Mutations in a minibinder designed against a Thermotogae peptide deformylase

The surface covered by the binder comprised a recess lined by glycine-rich loops, a neighbouring strand region rich in glutamate, and a helix bearing leucine and lysine side chains. In the starting design, the N-terminal loop of the 79-residue binder reached into the recess, while helices 1 and 2 lay across the surface beside it. Every structure and outcome described here was computed, and no binding was measured.

Target sequence: MRIRLLGDPILRQKAKKIEIIDESLREIAKEMVGIMYSGDGVGLAAPQVGLSIRLIVVDIGDGWDAYINPEIIEKSDEIIVGEEGCLSIPEVFEEVPRPRWIKIKYQDFNGNYHEELKEDYAARVFAHEIDHLEGKLFIDYLSLAKRRLLMPKLNEIRRRSKVVSK

Starting binder sequence: SIYPPPGSSGTREGREAEMRILRRYYAYAREQARALLRELRDSRLSGEEREEIYSLIEYYRRKMRRYRARLDELARLEQ

Modelled complex:
């Protein structure tokens, strides 16, 4: 299990719903958390480690937790612009518009459903990670001018992805 | 995955992680500003294109100033 870089097709796939929640899923989440911490991240989605399943892990300072089949069921009209970076797109950091708050629905490891309000920084983290499950990356929000400026850097990362995957 | 934004941590370990990320944010913004300065050397740019480039340079320079200020603040807390 390793970080997949921009250019890996898995990052553009819609991840599969998890139908069976068992001990192996818990072990996957723990391994993802280790990878997240070693990269100084506060969130990670399973596609980023080569698994096209709807699982994310998050630790915003209160300890990690896993969110199974998470989805945004409500979001604010109000938008906040803030900085984002991604372990799959190293050394690129740009401002991204996100809802000030979102309401998410997810399952825990017992299969029980939860609904939670996430605000401000937490809303940004969850929106970012849930986007990964839809094959959406934070660079998709950038202006044409910024995307043009970044193209050489992004192509370099894509080349690294191709080498690593072989 | 996502990195913590500036100002997001209160623990010593969290502050150290923030400083590592802020240094990378700063280096990125500096690289972008330098690349944009090089683009200004192209005599074929229109006046509108030049204005857009100047605006982006100032945008990245504002980010650099903000990241530096936060890094200085965090360095004081580690004393």

Mutations always refer to binder residues. Each mutant was built on the running best, initially the starting design, and compared with it.

1. Mutant Y28M/Y59T/K63H had far lower predicted affinity and was discarded. In the starting design, Y28 on helix 1 lay against target E91, V92, F93, E94 and L150 and hydrogen-bonded to E94. On helix 2, Y59 rested on target E95 and K146, with a hydrogen bond to the latter, and K63 touched target E83. The mutant could not be placed reliably, so its contacts were unknown. Removing the broad rings and hydroxyl reach of both tyrosines, along with a positive charge beside a glutamate, plausibly weakened the interface, but the cost could not be assigned to any one mutation.

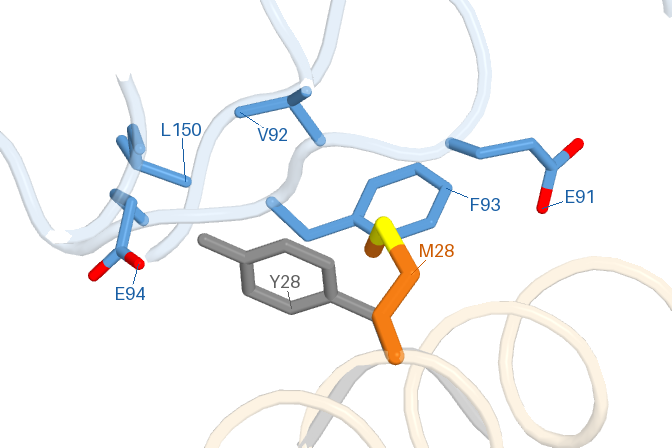
Y28M, laid onto the earlier design's pose, near target E91, V92, F93, E94 and L150, with the old side chain in gray, the new one in orange and target residues in blue. Here and below, any dashes link polar atoms that lie close in one sampled model; the text counts only contacts that most of the models share.

2. Mutant I2R lowered the predicted affinity and was not kept. I2 had sat in the recess against target E84, R124, V125 and H128, its backbone hydrogen-bonded to V42, G43 and E129. No dependable pose emerged with arginine. A long, charged side chain may have been hard to accommodate where a compact hydrophobic one had fitted, despite the glutamates nearby.

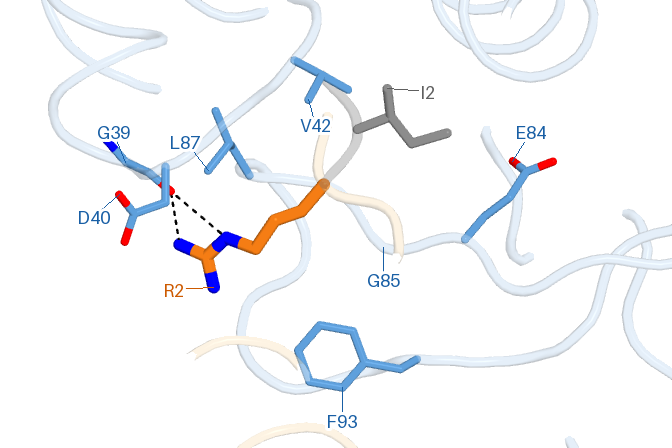
I2R with target G39, D40, V42, E84, G85, L87 and F93.

3. For mutant R20P, predicted affinity fell, and the starting design remained the running best. R20 on helix 1 had formed a salt bridge with target D40, whereas the mutant's position on the target was uncertain. Proline has neither a charge nor a backbone amide hydrogen, so the loss of the bridge, distortion of the helix, or both could have been responsible.

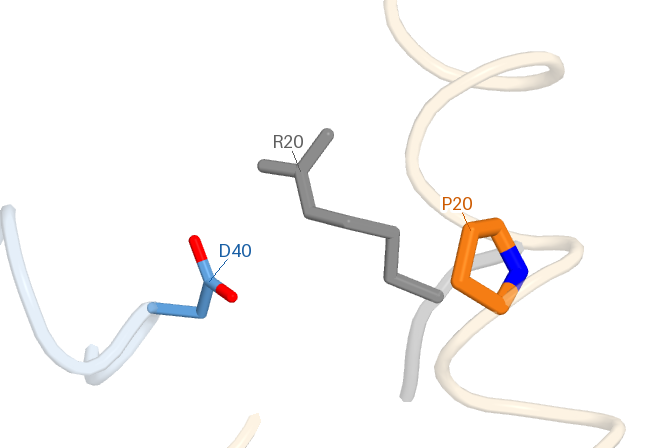
R20P with target D40.

4. Mutant A35V had higher predicted affinity and became the running best. A35 on helix 1 had only grazed target L149, while valine settled against it. The added methyl groups probably filled a small gap and covered more of this leucine, a simple match between nonpolar side chains.

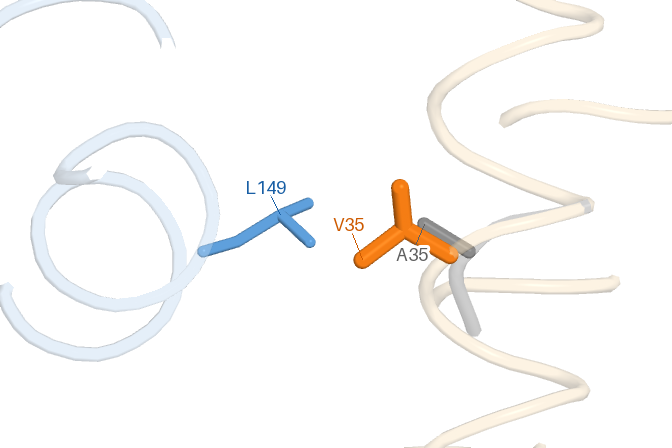
A35V with target L149.

5. Mutant Y25M raised the predicted affinity and was carried forward together with V35. Tyrosine and methionine both lay against target E83 and F93 from helix 1. Elsewhere, binder S1 gained hydrogen bonds to the backbone of target G43 and to H128, but lost its contact with L44, its backbone bond to Q48 and its bond to the L87 backbone. Binder P6 came to rest on target Y121. The slimmer, more flexible methionine may have fitted this spot more easily, although its unchanged partners offered no direct explanation.

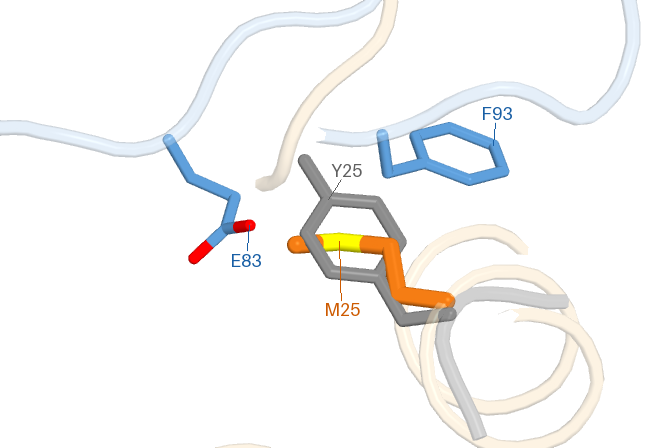
Y25M with target E83 and F93.

6. With mutant Y3Q/L36G/Y54E, predicted affinity rose, and all three mutations joined the running best. Y3 in the N-terminal loop had by then been lying against target Y121 and V125; Q3 instead made a hydrogen bond from its backbone to Y121. On helix 1, glycine kept only a trace of the contact between L36 and target L149. Position 54 on helix 2 had no persistent partner before or after. Binder Q32 gained a hydrogen bond to the backbone of target L149, and binder L56 gained contact with target A145 and K146. The S1 bond to target H128 was lost, as were the close contacts of binder I21 with D40 and binder Y60 with L149. Removing L36 may have let the helices settle differently around L149, but no mutation was isolated as the cause.

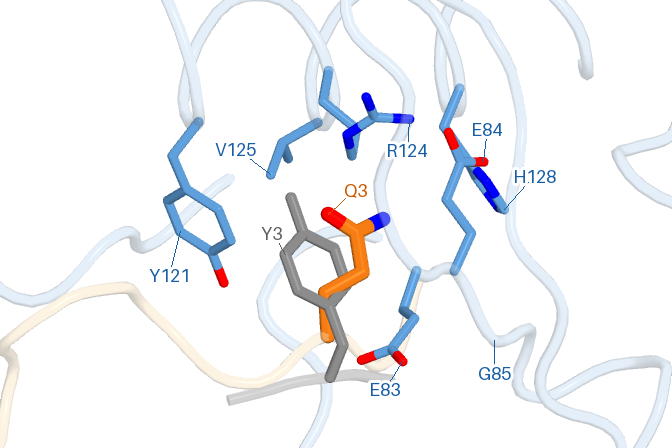
Y3Q with target E83, E84, G85, Y121, R124, V125 and H128.

7. Mutant R20Q/I21V/R24L gave lower predicted affinity and was dropped. On helix 1, R20 had formed a salt bridge with target D40 and R24 with target E91, and neither neutral replacement could do so. L24 retained the contact with target F93, V21 lost the faint contact of I21 with D40, and binder Y28 no longer reached target K153. The loss of charge pairing with this acidic surface was a likely cause, though the individual contributions were unresolved.

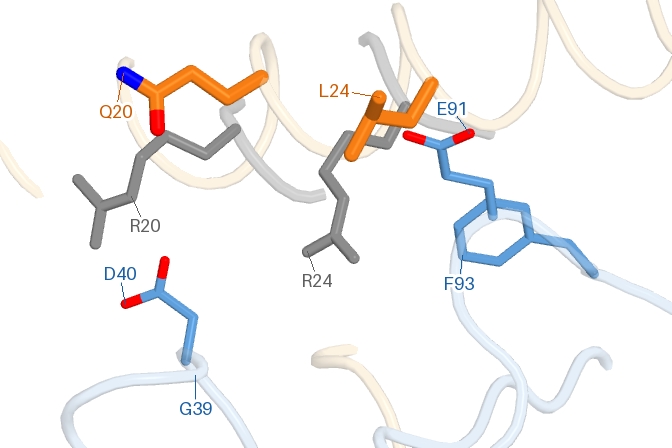
R24L and R20Q with target G39, D40, E91 and F93.

8. Mutant P4V left the predicted affinity essentially unchanged, and proline was retained. P4 had merely brushed target Y121. V4 lay against target E83 and E84 and made a backbone hydrogen bond to Y121, while binder Q3 gained a bond to the backbone of target G39. These additions brought no net benefit, perhaps because the loop also gave up the rigidity of proline.

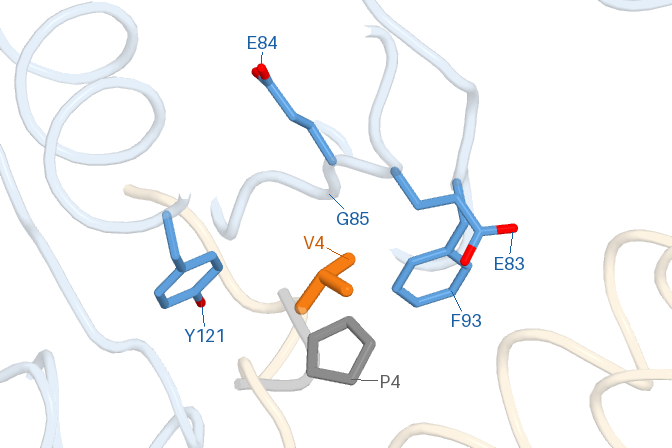
P4V with target E83, E84, G85, F93 and Y121.

9. Mutant R24F reduced the predicted affinity and was set aside. Phenylalanine kept the contact with target F93 but could not replace the salt bridge to E91, and binder Y28 again lost target K153. As a single mutation, it suggested that nonpolar contact with F93 was insufficient here and that the charged tip of arginine mattered.

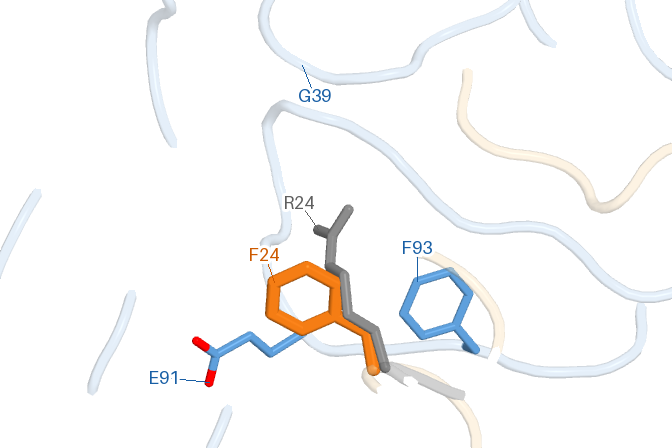
R24F with target G39, E91 and F93.

10. For mutant I2Y/I21K/G36V, predicted affinity was lower, so the running best stood. I2 had by now been lying against target G85 and sharing a backbone hydrogen bond with it; Y2 spread across G85, L87 and F93 but lacked that bond. K21 turned a faint contact with target D40 into a firm one, with a hydrogen bond to its backbone, and V36 restored contact with target L149. Binder Y28 gained contact with target E91, and binder Y59 traded its bond to target E95 for bonds to E94 and the E95 backbone. However, binder Q32 lost its bond to the L149 backbone, and binder Y67 its contact with target E83. The extra bulk may have displaced better interactions, without any one mutation being demonstrably at fault.

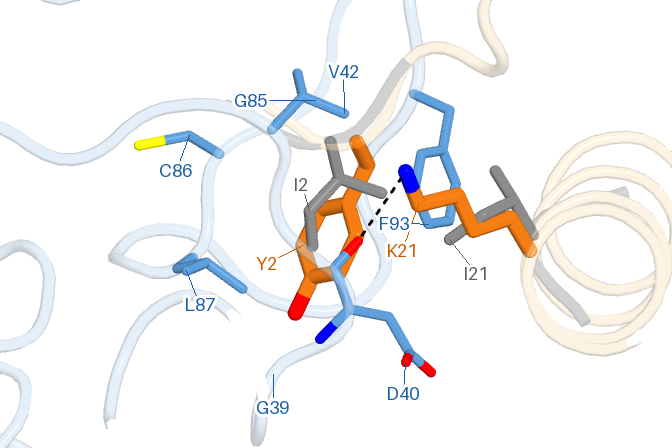
I2Y and I21K with target G39, D40, V42, G85, C86, L87 and F93.

11. Mutant M25Y had lower predicted affinity, and methionine stayed. The restored tyrosine touched the same target residues, E83 and F93, so the contacts did not explain the difference. The result nevertheless agreed with mutant 5: methionine was favored over tyrosine in both backgrounds, possibly for its adaptable shape.

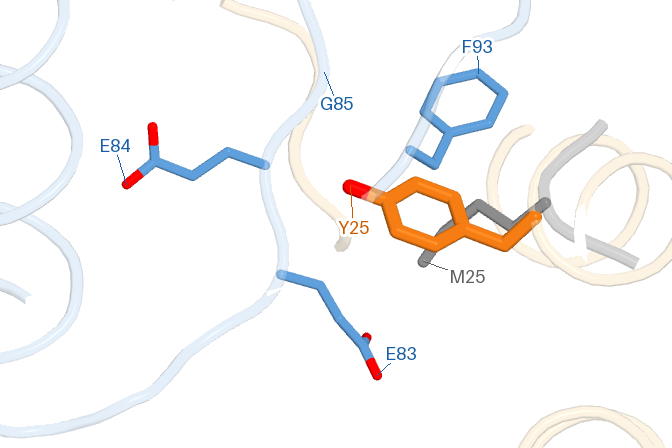
M25Y with target E83, E84, G85 and F93.

12. Mutant L45Y made little difference to the predicted affinity and was not adopted. L45, in the loop between the binder's helices, had only skimmed target R148, and tyrosine found no lasting partner. The position appeared too peripheral for this exchange to matter.

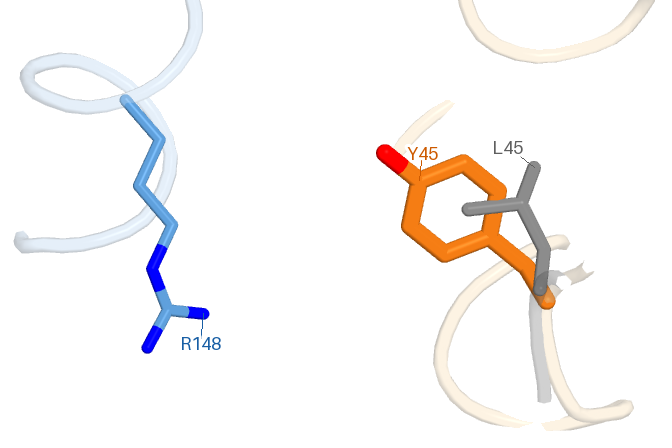
L45Y with target R148.

13. With mutant R24K/I53L/K63I, predicted affinity declined, and the running best was kept. K24 still touched target F93 but, despite its positive charge, did not bridge to E91, perhaps because lysine is shorter than arginine and has a less extensive charged group. On helix 2, I63 lost the salt bridge between K63 and target E83, and position 53 exchanged a marginal contact with target R148 for one with L149. Binder P6, Y28 and L56 also lost contact with target Y121, K153 and L149, respectively. The missing salt bridges offered a plausible explanation, but their effects could not be separated.

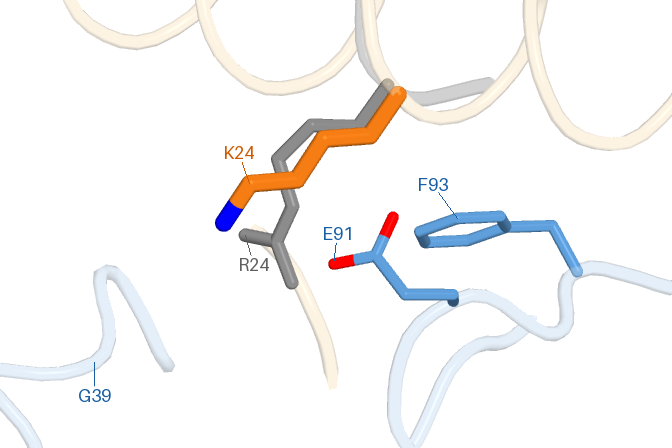
R24K with target G39, E91 and F93.

14. Mutant L56F showed a large drop in predicted affinity and was discarded. Like leucine, phenylalanine reached from helix 2 to target A145, K146 and L149. Around it, however, binder Q32 lost its hydrogen bond to the L149 backbone, binder Y59 lost its bond to K146, and binder Y28 lost contact with K153. The larger, rigid ring probably acted as a wedge, holding neighbouring binder residues away from the target helix.

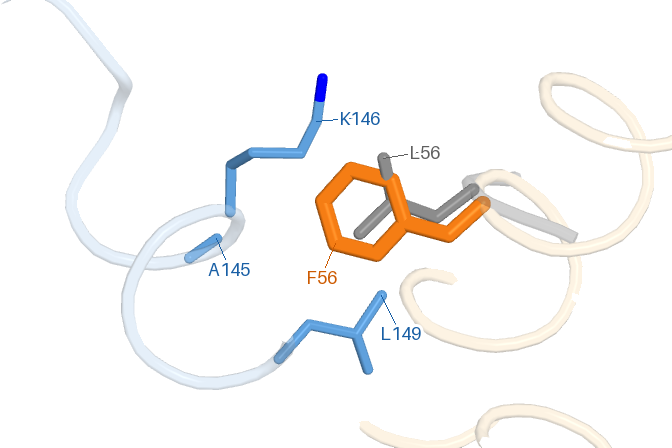
L56F with target A145, K146 and L149.

15. Mutant Q3F had about the same predicted affinity, and glutamine was retained. The backbone hydrogen bond from Q3 to target Y121 gave way to broad contact between the ring and target E84, Y121, R124, V125 and H128. The two arrangements may have roughly balanced, suggesting that this position could take either a polar or an aromatic side chain.

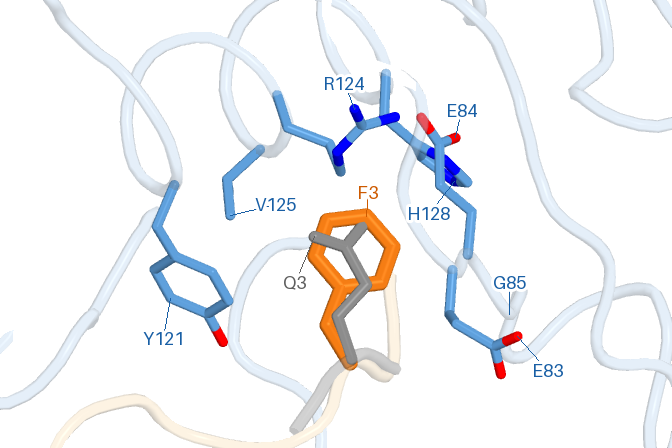
Q3F with target E83, E84, G85, Y121, R124, V125 and H128.

16. For mutant S1H, predicted affinity was effectively level, and serine was kept. Both residues made backbone hydrogen bonds to target V42, G43 and E129. Histidine also lay against target V42, E84, V125 and H128, while binder Q3 gained contact with target E83 and binder P5 with target I60. Since the additional contacts gave no clear advantage, the backbone probably supplied most of the anchoring at this position.

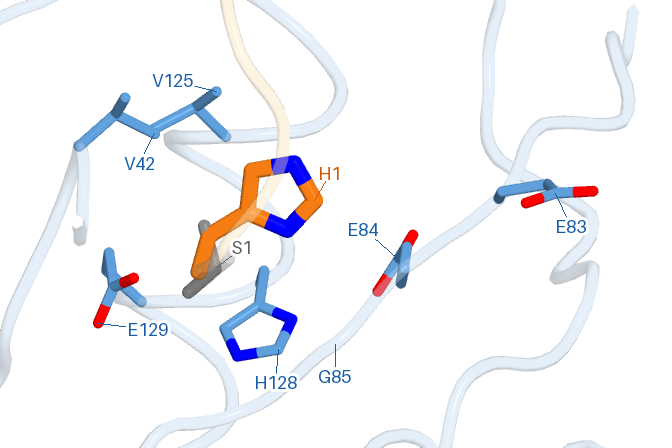
S1H with target V42, E83, E84, G85, V125, H128 and E129.

The best design overall was mutant 6, which differed from the starting design by Y3Q/Y25M/A35V/L36G/Y54E. Its predicted affinity was far higher than at the start, and its interface was modelled with confidence.

Final binder sequence: SIQPPPGSSGTREGREAEMRILRRMYAYAREQARVGLRELRDSRLSGEEREEIESLIEYYRRKMRRYRARLDELARLEQ

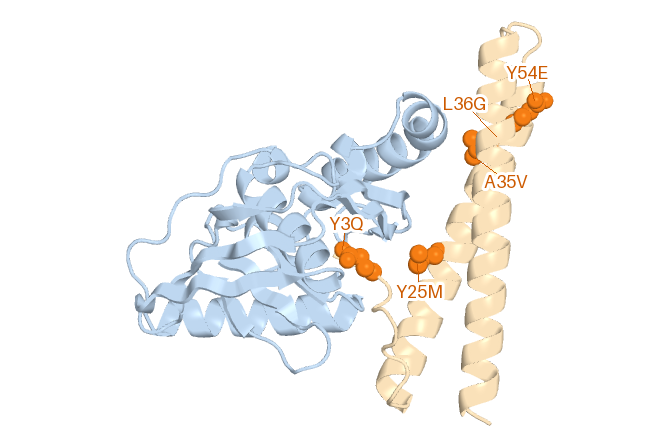
The final complex, with the target in pale blue, the binder in pale orange and side chains that differ from the start as orange spheres.

In the recess, the predictions favored an N-terminal loop anchored by its backbone to target V42, G43, G85, Y121 and E129. Isoleucine at binder position 2 fared better than arginine, while larger side chains at positions 1 and 3 added contacts without improving predicted affinity.

Across the acidic surface, they favored positive side chains: binder R20 against target D40, R24 against E91, and K63 and R66 against E83. The evidence was clearest for R24, as every mutant that replaced it lost the bridge and had lower predicted affinity; R66 was never varied. Methionine was preferred to tyrosine at position 25, beside target E83 and F93. Binder Y28, Y59, Y60 and Y67 combined ring contact with hydrogen bonds to target E94, E95, K146 and E83, although none was tested alone.

At the target helix bearing A145, K146 and L149, the predictions favored moderately sized aliphatic side chains, namely binder V35 and L56, with room for Q32 to reach the L149 backbone. They argued against an aromatic ring at position 56, proline at position 20, giving up the salt bridges, and adding bulk simply to touch more of the target.